The target is the bacterial Activator of Hsp90 ATPase homologue 1/2-like C-terminal domain-containing protein.

Target sequence: MNMPSAFASLPGAAGELSITRTFDAPRELVFRLWTDAEHVRRWWGPPAHPAAVLEMDVRPGGAWRGCLHGVEDGRKLWQGGVFQEVKAPERLAFTFAWDEEGERGLETLVTIDFTEQDGKTHMRFRQTPFQSAAERDGHQDGWNGSFDRFVDYLARTAL

Starting minibinder sequence: MTKKERIYRRFLADVRAMAEILGRPPEEVERELTRGQFEIIDRQHAAMPKDSPARFDFNRLLGRALAKVERLEALE

In silico complex, binder last:
Amino acid sequence: MNMPSAFASLPGAAGELSITRTFDAPRELVFRLWTDAEHVRRWWGPPAHPAAVLEMDVRPGGAWRGCLHGVEDGRKLWQGGVFQEVKAPERLAFTFAWDEEGERGLETLVTIDFTEQDGKTHMRFRQTPFQSAAERDGHQDGWNGSFDRFVDYLARTAL
Amino acid sequence: MTKKERIYRRFLADVRAMAEILGRPPEEVERELTRGQFEIIDRQHAAMPKDSPARFDFNRLLGRALAKVERLEALE
């Protein structure tokens, strides 16, 4: 077995996923919709793989676990992690990895900052570290799909 | 079977699944992952349709495979 002695991470911004979104709602509402499992399970996951299961203990050290369900193929895709920070209404941090019966993927940290301006919420979503652009961009695709669903969900619940 | 051997067998299973998606020999994919050489993998991934099941599966397999590379390195 030829194992590398140095496994290089992507340097700087290339090893970090960053997404910025603006939501048409106050951050107190946005934060609630991100931290209440009954809400999150309705928008979590991209459209082709929405969450069928979502459980969360929203406190530092609390676990979260989700199962995405492929709408075309019925596949069940487990993921999860641990909350690191829960500071309402401005900050969430939690670990994320795919986690299918002991086949855990690379551990990453998601950090999310919410700020409010003119009655709207600005979200800065970051996830790190990634070792390849394929890995980072794949997560970016999934998150953007989930955030599009959040926008639709928010529109139904805000008014 | 040792812990290291078990992890390596599971790593190769991930590699074979990834190689099938990429249409490439598993040996090439294994070498690229273990050496941290992602140019070809990144290019092929970027060319996949963004909402395809194959692209989604590849993303999961890649994360699993890289985690095993790290575990195997830690056991050296």

All structures and effects on binding here are computed predictions, not measurements.

The first variant changed the binder's Asp42 to Trp in helix 3 and Arg60 to Ile in helix 4, and its predicted engagement with the target faded sharply. Asp42 had hydrogen-bonded to the target backbone at Ala133 and Ala134. Arg60 had lain against the target's Leu77 and Trp98 and formed a salt bridge with its Glu100. The variant could not be placed reliably, and either mutation could have been responsible. The starting design remained the running best.

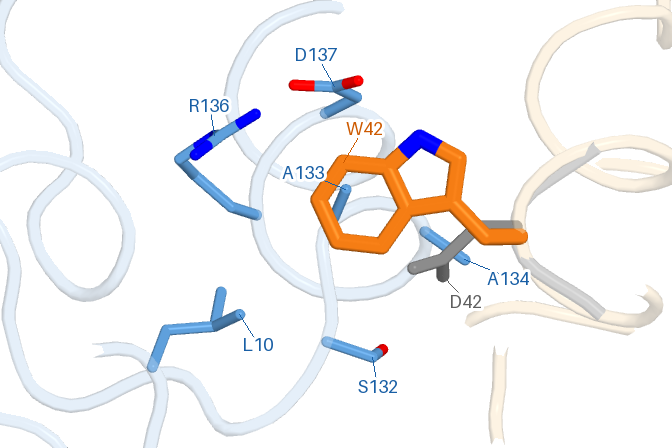
Asp42 to Trp, overlaid on the earlier pose near the target's Ala133 and Ala134, with the old side chain gray, the new one orange and target residues blue. Each close-up shows one of several predicted models, with close polar atoms joined by dashes; the discussion ignores those that don't recur across predictions.

Following Asp42 to Trp alone, the modelled complex showed severely impaired binding. Again no dependable pose emerged, so this mutation was enough by itself. A small carboxylate can accept hydrogen bonds from backbone amides, whereas a bulky indole cannot, which probably explains the loss.

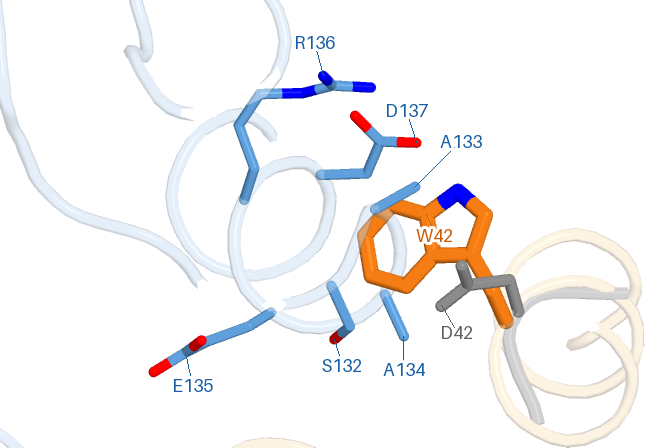
Asp42 to Trp, overlaid on the earlier pose beside the target's Ser132, Ala133 and Ala134.

With Phe38 to Asn in helix 3, the predicted complex weakened. The ring had rested against the target's Gln131 and Ser132, while Asn reached only Ser132. The smaller, polar side chain seemed to cover too little of that surface.

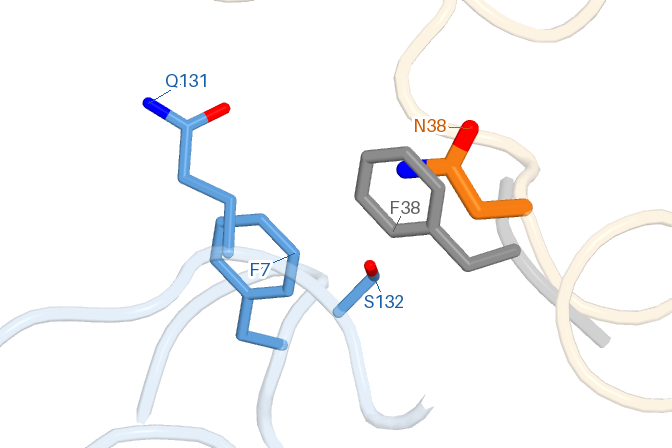
Phe38 to Asn, with the target's Phe7, Gln131 and Ser132.

Relative to the running best, Phe56 to Gln in helix 4 made the computed interaction weaker. Phe had nestled among the target's His49, Leu77 and Trp98, and Gln kept only His49. An amide is presumably a poor substitute for a ring against such a hydrophobic patch.

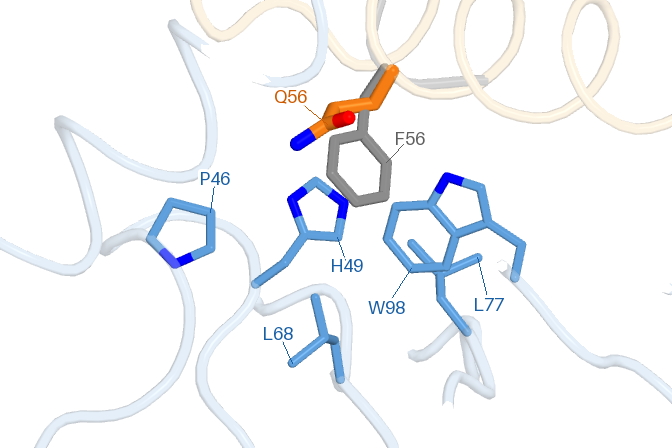
Phe56 to Gln, with the target's His49, Leu77 and Trp98.

According to the prediction, Phe38 to Leu plus Lys50 to Arg made the binder worse at holding the target. Loop position 50 only grazed the target's Asp141 with either side chain. Leu38, like Asn before it, kept the target's Ser132 but lost Gln131, suggesting that the ring's reach mattered as well as its greasiness.

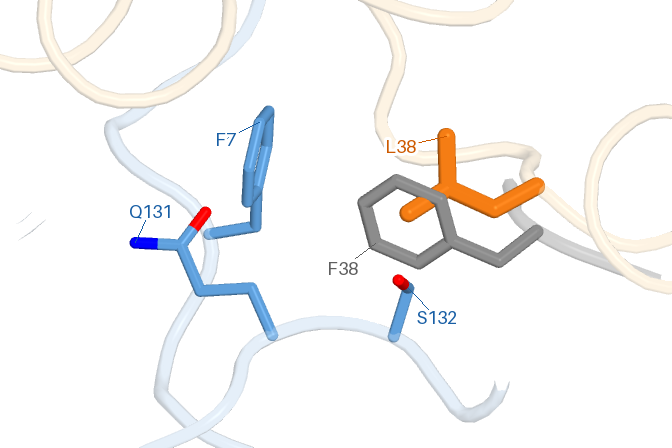
Phe38 to Leu, with the target's Phe7, Gln131 and Ser132.

Leu66 to Pro, in helix 4, was predicted to bind far worse than the running best. Leu had sat against the target's Leu106 and Gln131, but Pro found no lasting partner. The binder shifted, and although its Asp42 picked up the target's Ser132, its Phe56 left the target's Trp98 and its Glu70 lost a hydrogen bond to the target's Gln131. Proline lacks a backbone amide hydrogen and probably distorted the helix.

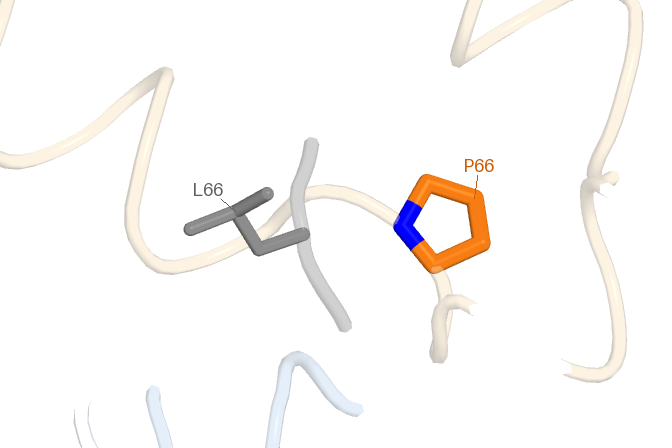
Leu66 to Pro, with the old binder overlaid on the new pose.

The Phe56 to Arg variant's predicted engagement faded. Arg hydrogen-bonded to the target's His49 and touched both His49 and Leu77, but missed Trp98. Gln had missed it too, so the contact between the two aromatic side chains may have been worth more than a new polar bond.

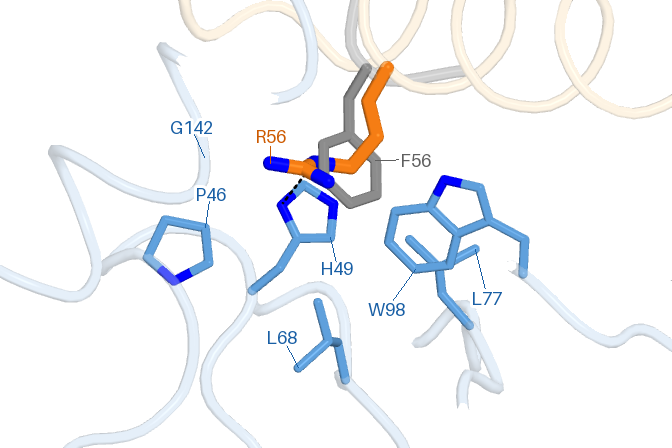
Phe56 to Arg, with the target's His49, Leu77 and Trp98.

After Leu33 to Phe and Thr34 to Ala, both in helix 2, modelled binding was badly impaired. Leu33 had only brushed the target's Phe7 and Thr34 had made no consistent contact, yet the variant had no trustworthy pose. The contacts did not explain this, though the binder's own packing may have suffered.

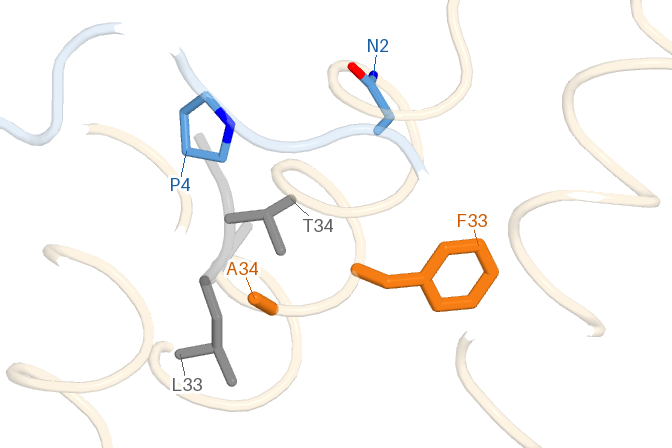
Leu33 to Phe and Thr34 to Ala, overlaid on the earlier pose near the target's Asn2 and Pro4.

Owing to Leu33 to Ile together with Asp42 to Trp, the computed complex weakened greatly. No clear binding arrangement remained. Trp42, which cannot reproduce Asp's bonds to the target backbone, had already done this alone, so the result said little about Ile33.

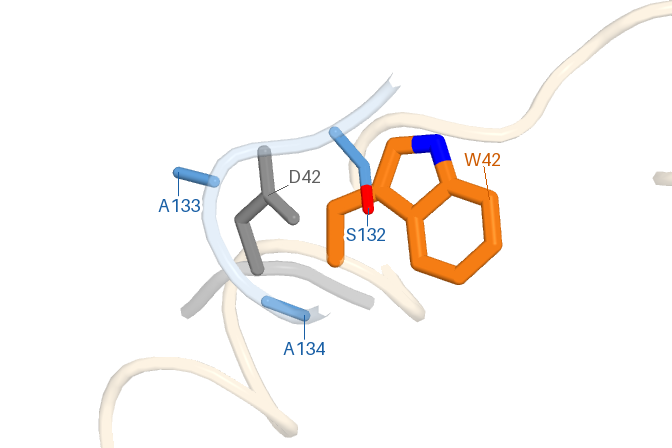
Asp42 to Trp, overlaid on the earlier pose by the target's Ser132, Ala133 and Ala134.

His45 to Asn in helix 3 and Leu62 to Phe in helix 4 made the predicted interaction far weaker than the running best's. Both original residues had touched the target's Ala134, with His45 also meeting its Asp137 and Leu62 its Glu135. The variant could not be confidently positioned. Shrinking one side chain while enlarging the other may have spoiled a close fit.

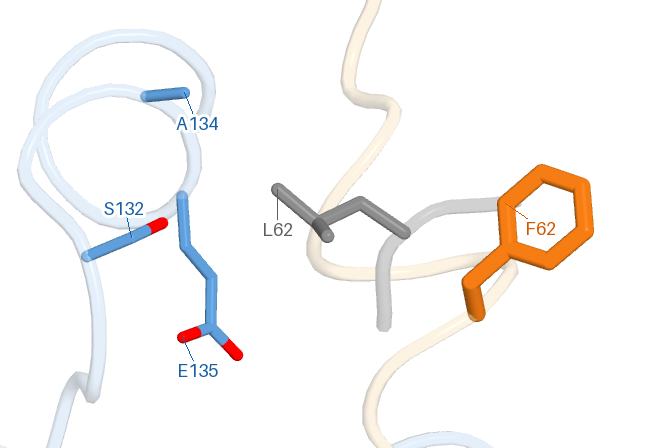
Leu62 to Phe, overlaid on the earlier pose near the target's Ala134 and Glu135.

Arg60 to Asp, with Glu76 to Ile at the binder's tail, was predicted to make it much worse at holding the target. Position 76 had no regular partner before or after. Asp60 kept the target's Trp98 but lost Leu77 and the Glu100 salt bridge, and the binder moved. Placing a negative charge near that glutamate was a plausible cause.

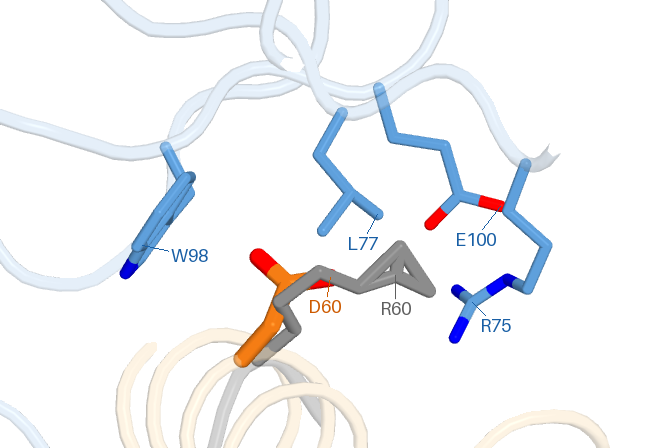
Arg60 to Asp, with the target's Arg75, Leu77, Trp98 and Glu100.

Glu73 to Val, in helix 4, came out about level with the running best in predicted binding. Glu had skimmed the target's Pro4 and Phe7, whereas Val settled against Phe7. Binder helix 1 gained contacts with the target's first three residues, but the binder's Glu70 lost its hydrogen bond to the target's Gln131. These changes may have cancelled out, and the mutation was not kept.

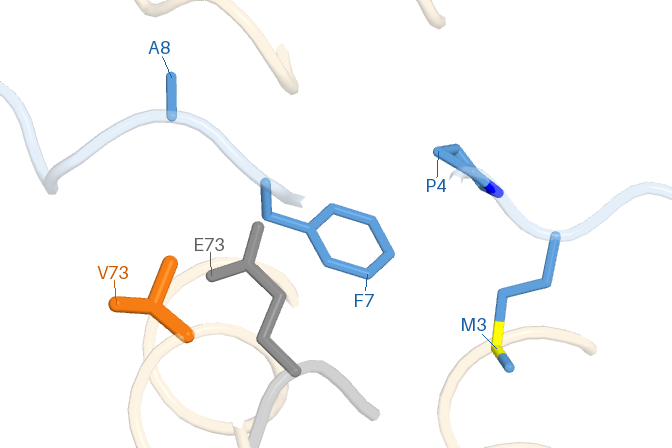
Glu73 to Val, with the target's Pro4 and Phe7.

With Arg10 to Phe in helix 1 and Arg64 to Ala in helix 4, expected engagement fell steeply. Arg10 had formed a salt bridge with the target's Glu103, and Arg64 with its Glu100. Without them there was no reliable pose, suggesting that this acidic target loop needed polar partners, though neither mutation was tested alone.

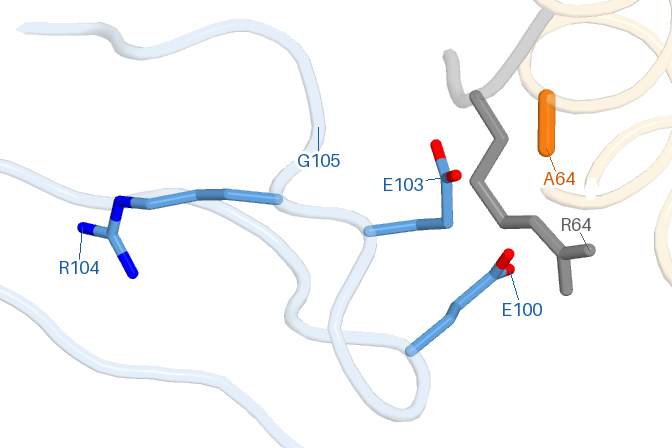
Arg64 to Ala, overlaid on the earlier pose near the target's Glu100 and Glu103.

Following Ala67 to Trp and Lys68 to His in helix 4, the modelled complex showed impaired binding. Trp retained Ala's contacts with the target's Gly105 and Leu106 and added packing and a backbone hydrogen bond at its Arg104. His68 gave up the salt bridge to the target's Glu103, which the binder's Arg71 took over. The pose also moved, separating the binder's Phe56 from the target's Trp98, which may have outweighed the local gains.

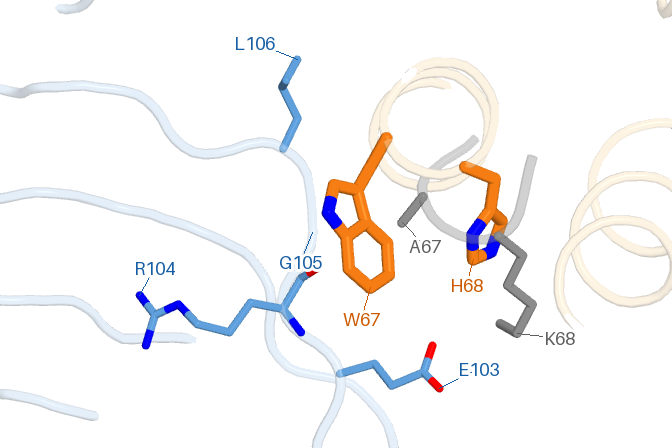
Ala67 to Trp and Lys68 to His, with the target's Glu103 through Leu106.

Owing to Asn59 to Ser in helix 4, the predicted complex strengthened. Both side chains lay against the target's Gly138, but the binder's Asp42 now also touched and hydrogen-bonded to the target's Ser132. The smaller residue perhaps let the binder seat more closely. This variant became the running best.

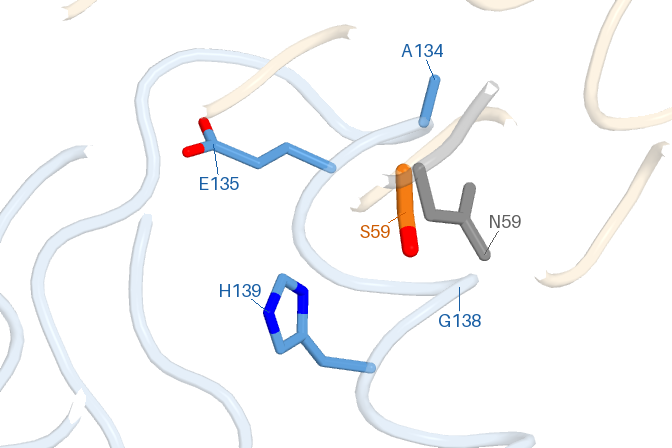
Asn59 to Ser, with the target's Ala134 and Gly138.

Relative to that new running best, Phe56 to Leu and Ser59 to Lys made the computed interaction far weaker. Leu56 kept only the target's His49, while Lys59 reached its Trp98 and His139 and bonded to its Gly138 backbone. The binder shifted, losing the hydrogen bond to the target's Ser132, Leu62's contact with the target's Ala134 and Ala67's with its Leu106. Both the missing ring and the long lysine could have contributed.

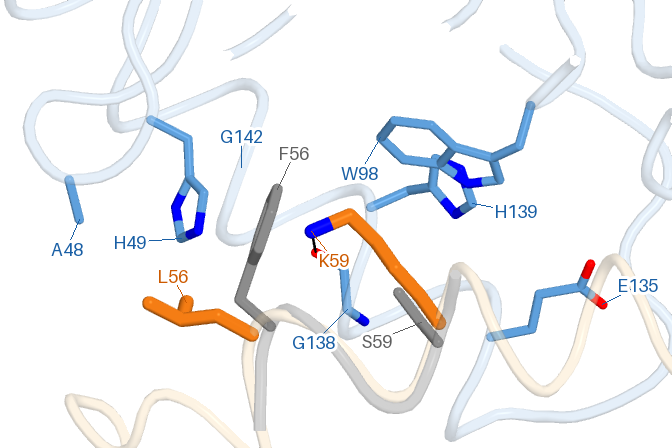
Phe56 to Leu and Ser59 to Lys, with the target's His49, Trp98, Gly138 and His139.

According to the prediction, Ile41 to Trp in helix 3 left the binder much worse at holding the target. Either residue scarcely reached the target's Ala134, so the damage looked indirect. The binder's Phe38 and Leu66 picked up the target's Pro11, but Phe38 left the target's Gln131 and Ser132, and the binder's Leu62 left the target's Glu135. The large indole may have displaced its neighbours.

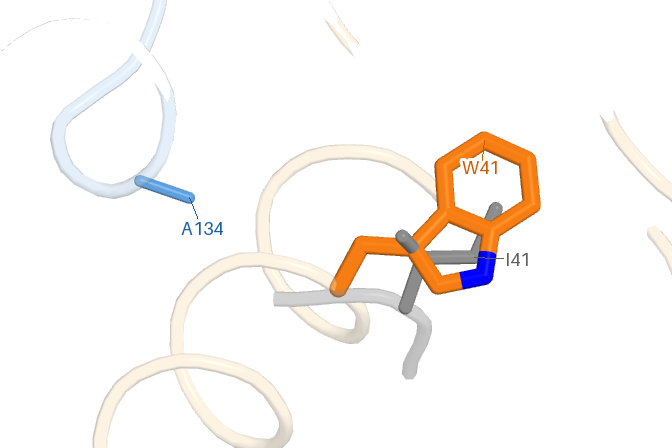
Ile41 to Trp, with the target's Ala134.

Asp57 to Glu in helix 4, combined with Ser59 to Asn, gave worse predicted binding than the running best. Glu57 preserved the salt bridge to the target's Arg75, and Asn59 still touched its Gly138. However, the binder's Asp42 lost the hydrogen bond to the target's Ser132 that had arrived with Ser59. This pointed to the reversal at position 59 without clearing Glu57.

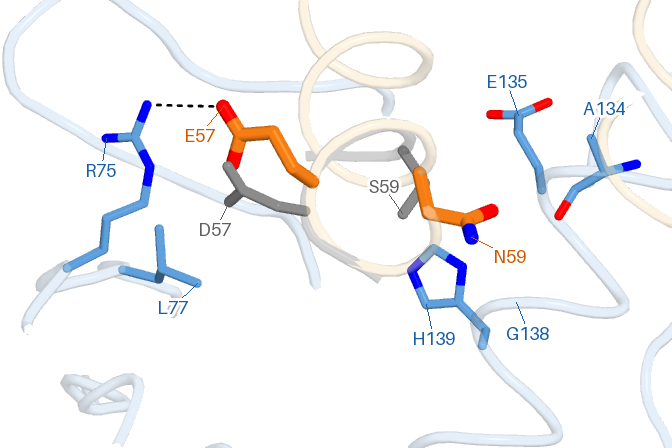
Asp57 to Glu and Ser59 to Asn, with the target's Arg75 and Gly138.

With Arg64 to Gln and Glu73 to Arg, both in helix 4, predicted engagement intensified. Arg64 had paired with the target's Glu100 and leaned on its Glu103, whereas Gln hydrogen-bonded to the Glu103 backbone. Glu73 had lacked a stable contact in the running best, but Arg lay against the target's Phe7 and Ser9, perhaps helped by its length and flat guanidinium group. Either mutation could have supplied the gain, and both were kept.

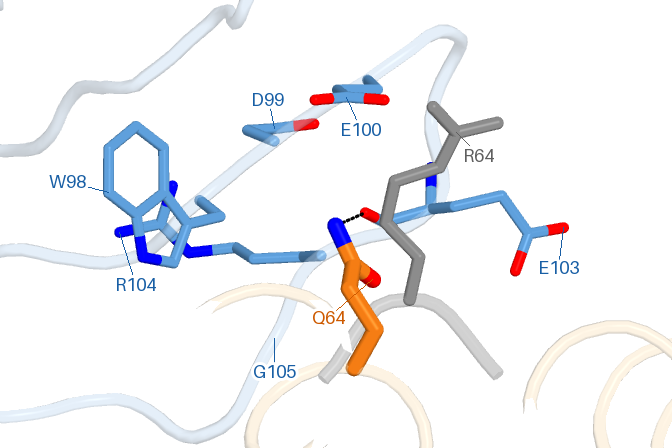
Arg64 to Gln, with the target's Glu100 and Glu103.

The best design overall thus carried Asn59 to Ser, Arg64 to Gln and Glu73 to Arg. It was predicted to bind far better than the starting design, with a confidently modelled interface.

Final sequence: MTKKERIYRRFLADVRAMAEILGRPPEEVERELTRGQFEIIDRQHAAMPKDSPARFDFSRLLGQALAKVERLRALE

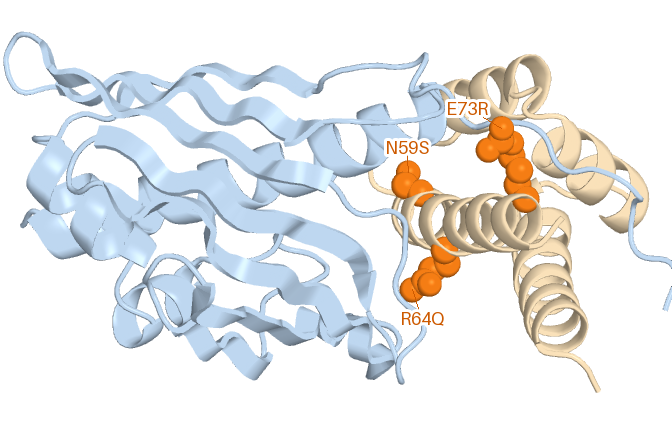
The whole final complex, with the target pale blue, the binder pale orange and the side chains that differ from the start as orange spheres.

Against this target, the predictions favored an interface carried mainly by binder helices 3 and 4. Helix 3 did best with Asp42 bonding to the target's Ser132 to Ala134 stretch and an aromatic Phe38 covering its Gln131 and Ser132. Helix 4 did best with Phe56 on the target's His49, Leu77 and Trp98, a long, positive Arg60 reaching its Glu100, Leu66 against its Leu106 and a small Ser59 facing its Gly138.

With less certainty, since the evidence came from paired mutations, they favored keeping the binder's His45 and Leu62 around the target's Ala134, offering the target's Glu103 positive or polar partners through Arg10, Gln64 and Lys68, and laying Arg73 against the target's Phe7. They argued against tryptophan at binder positions 41 and 42, proline at 66, giving up either interface phenylalanine, and probably an acid at 60 or bulk at 59, 62 and 67. Extra contacts brought no predicted benefit when the binder shifted out of its pose to make them.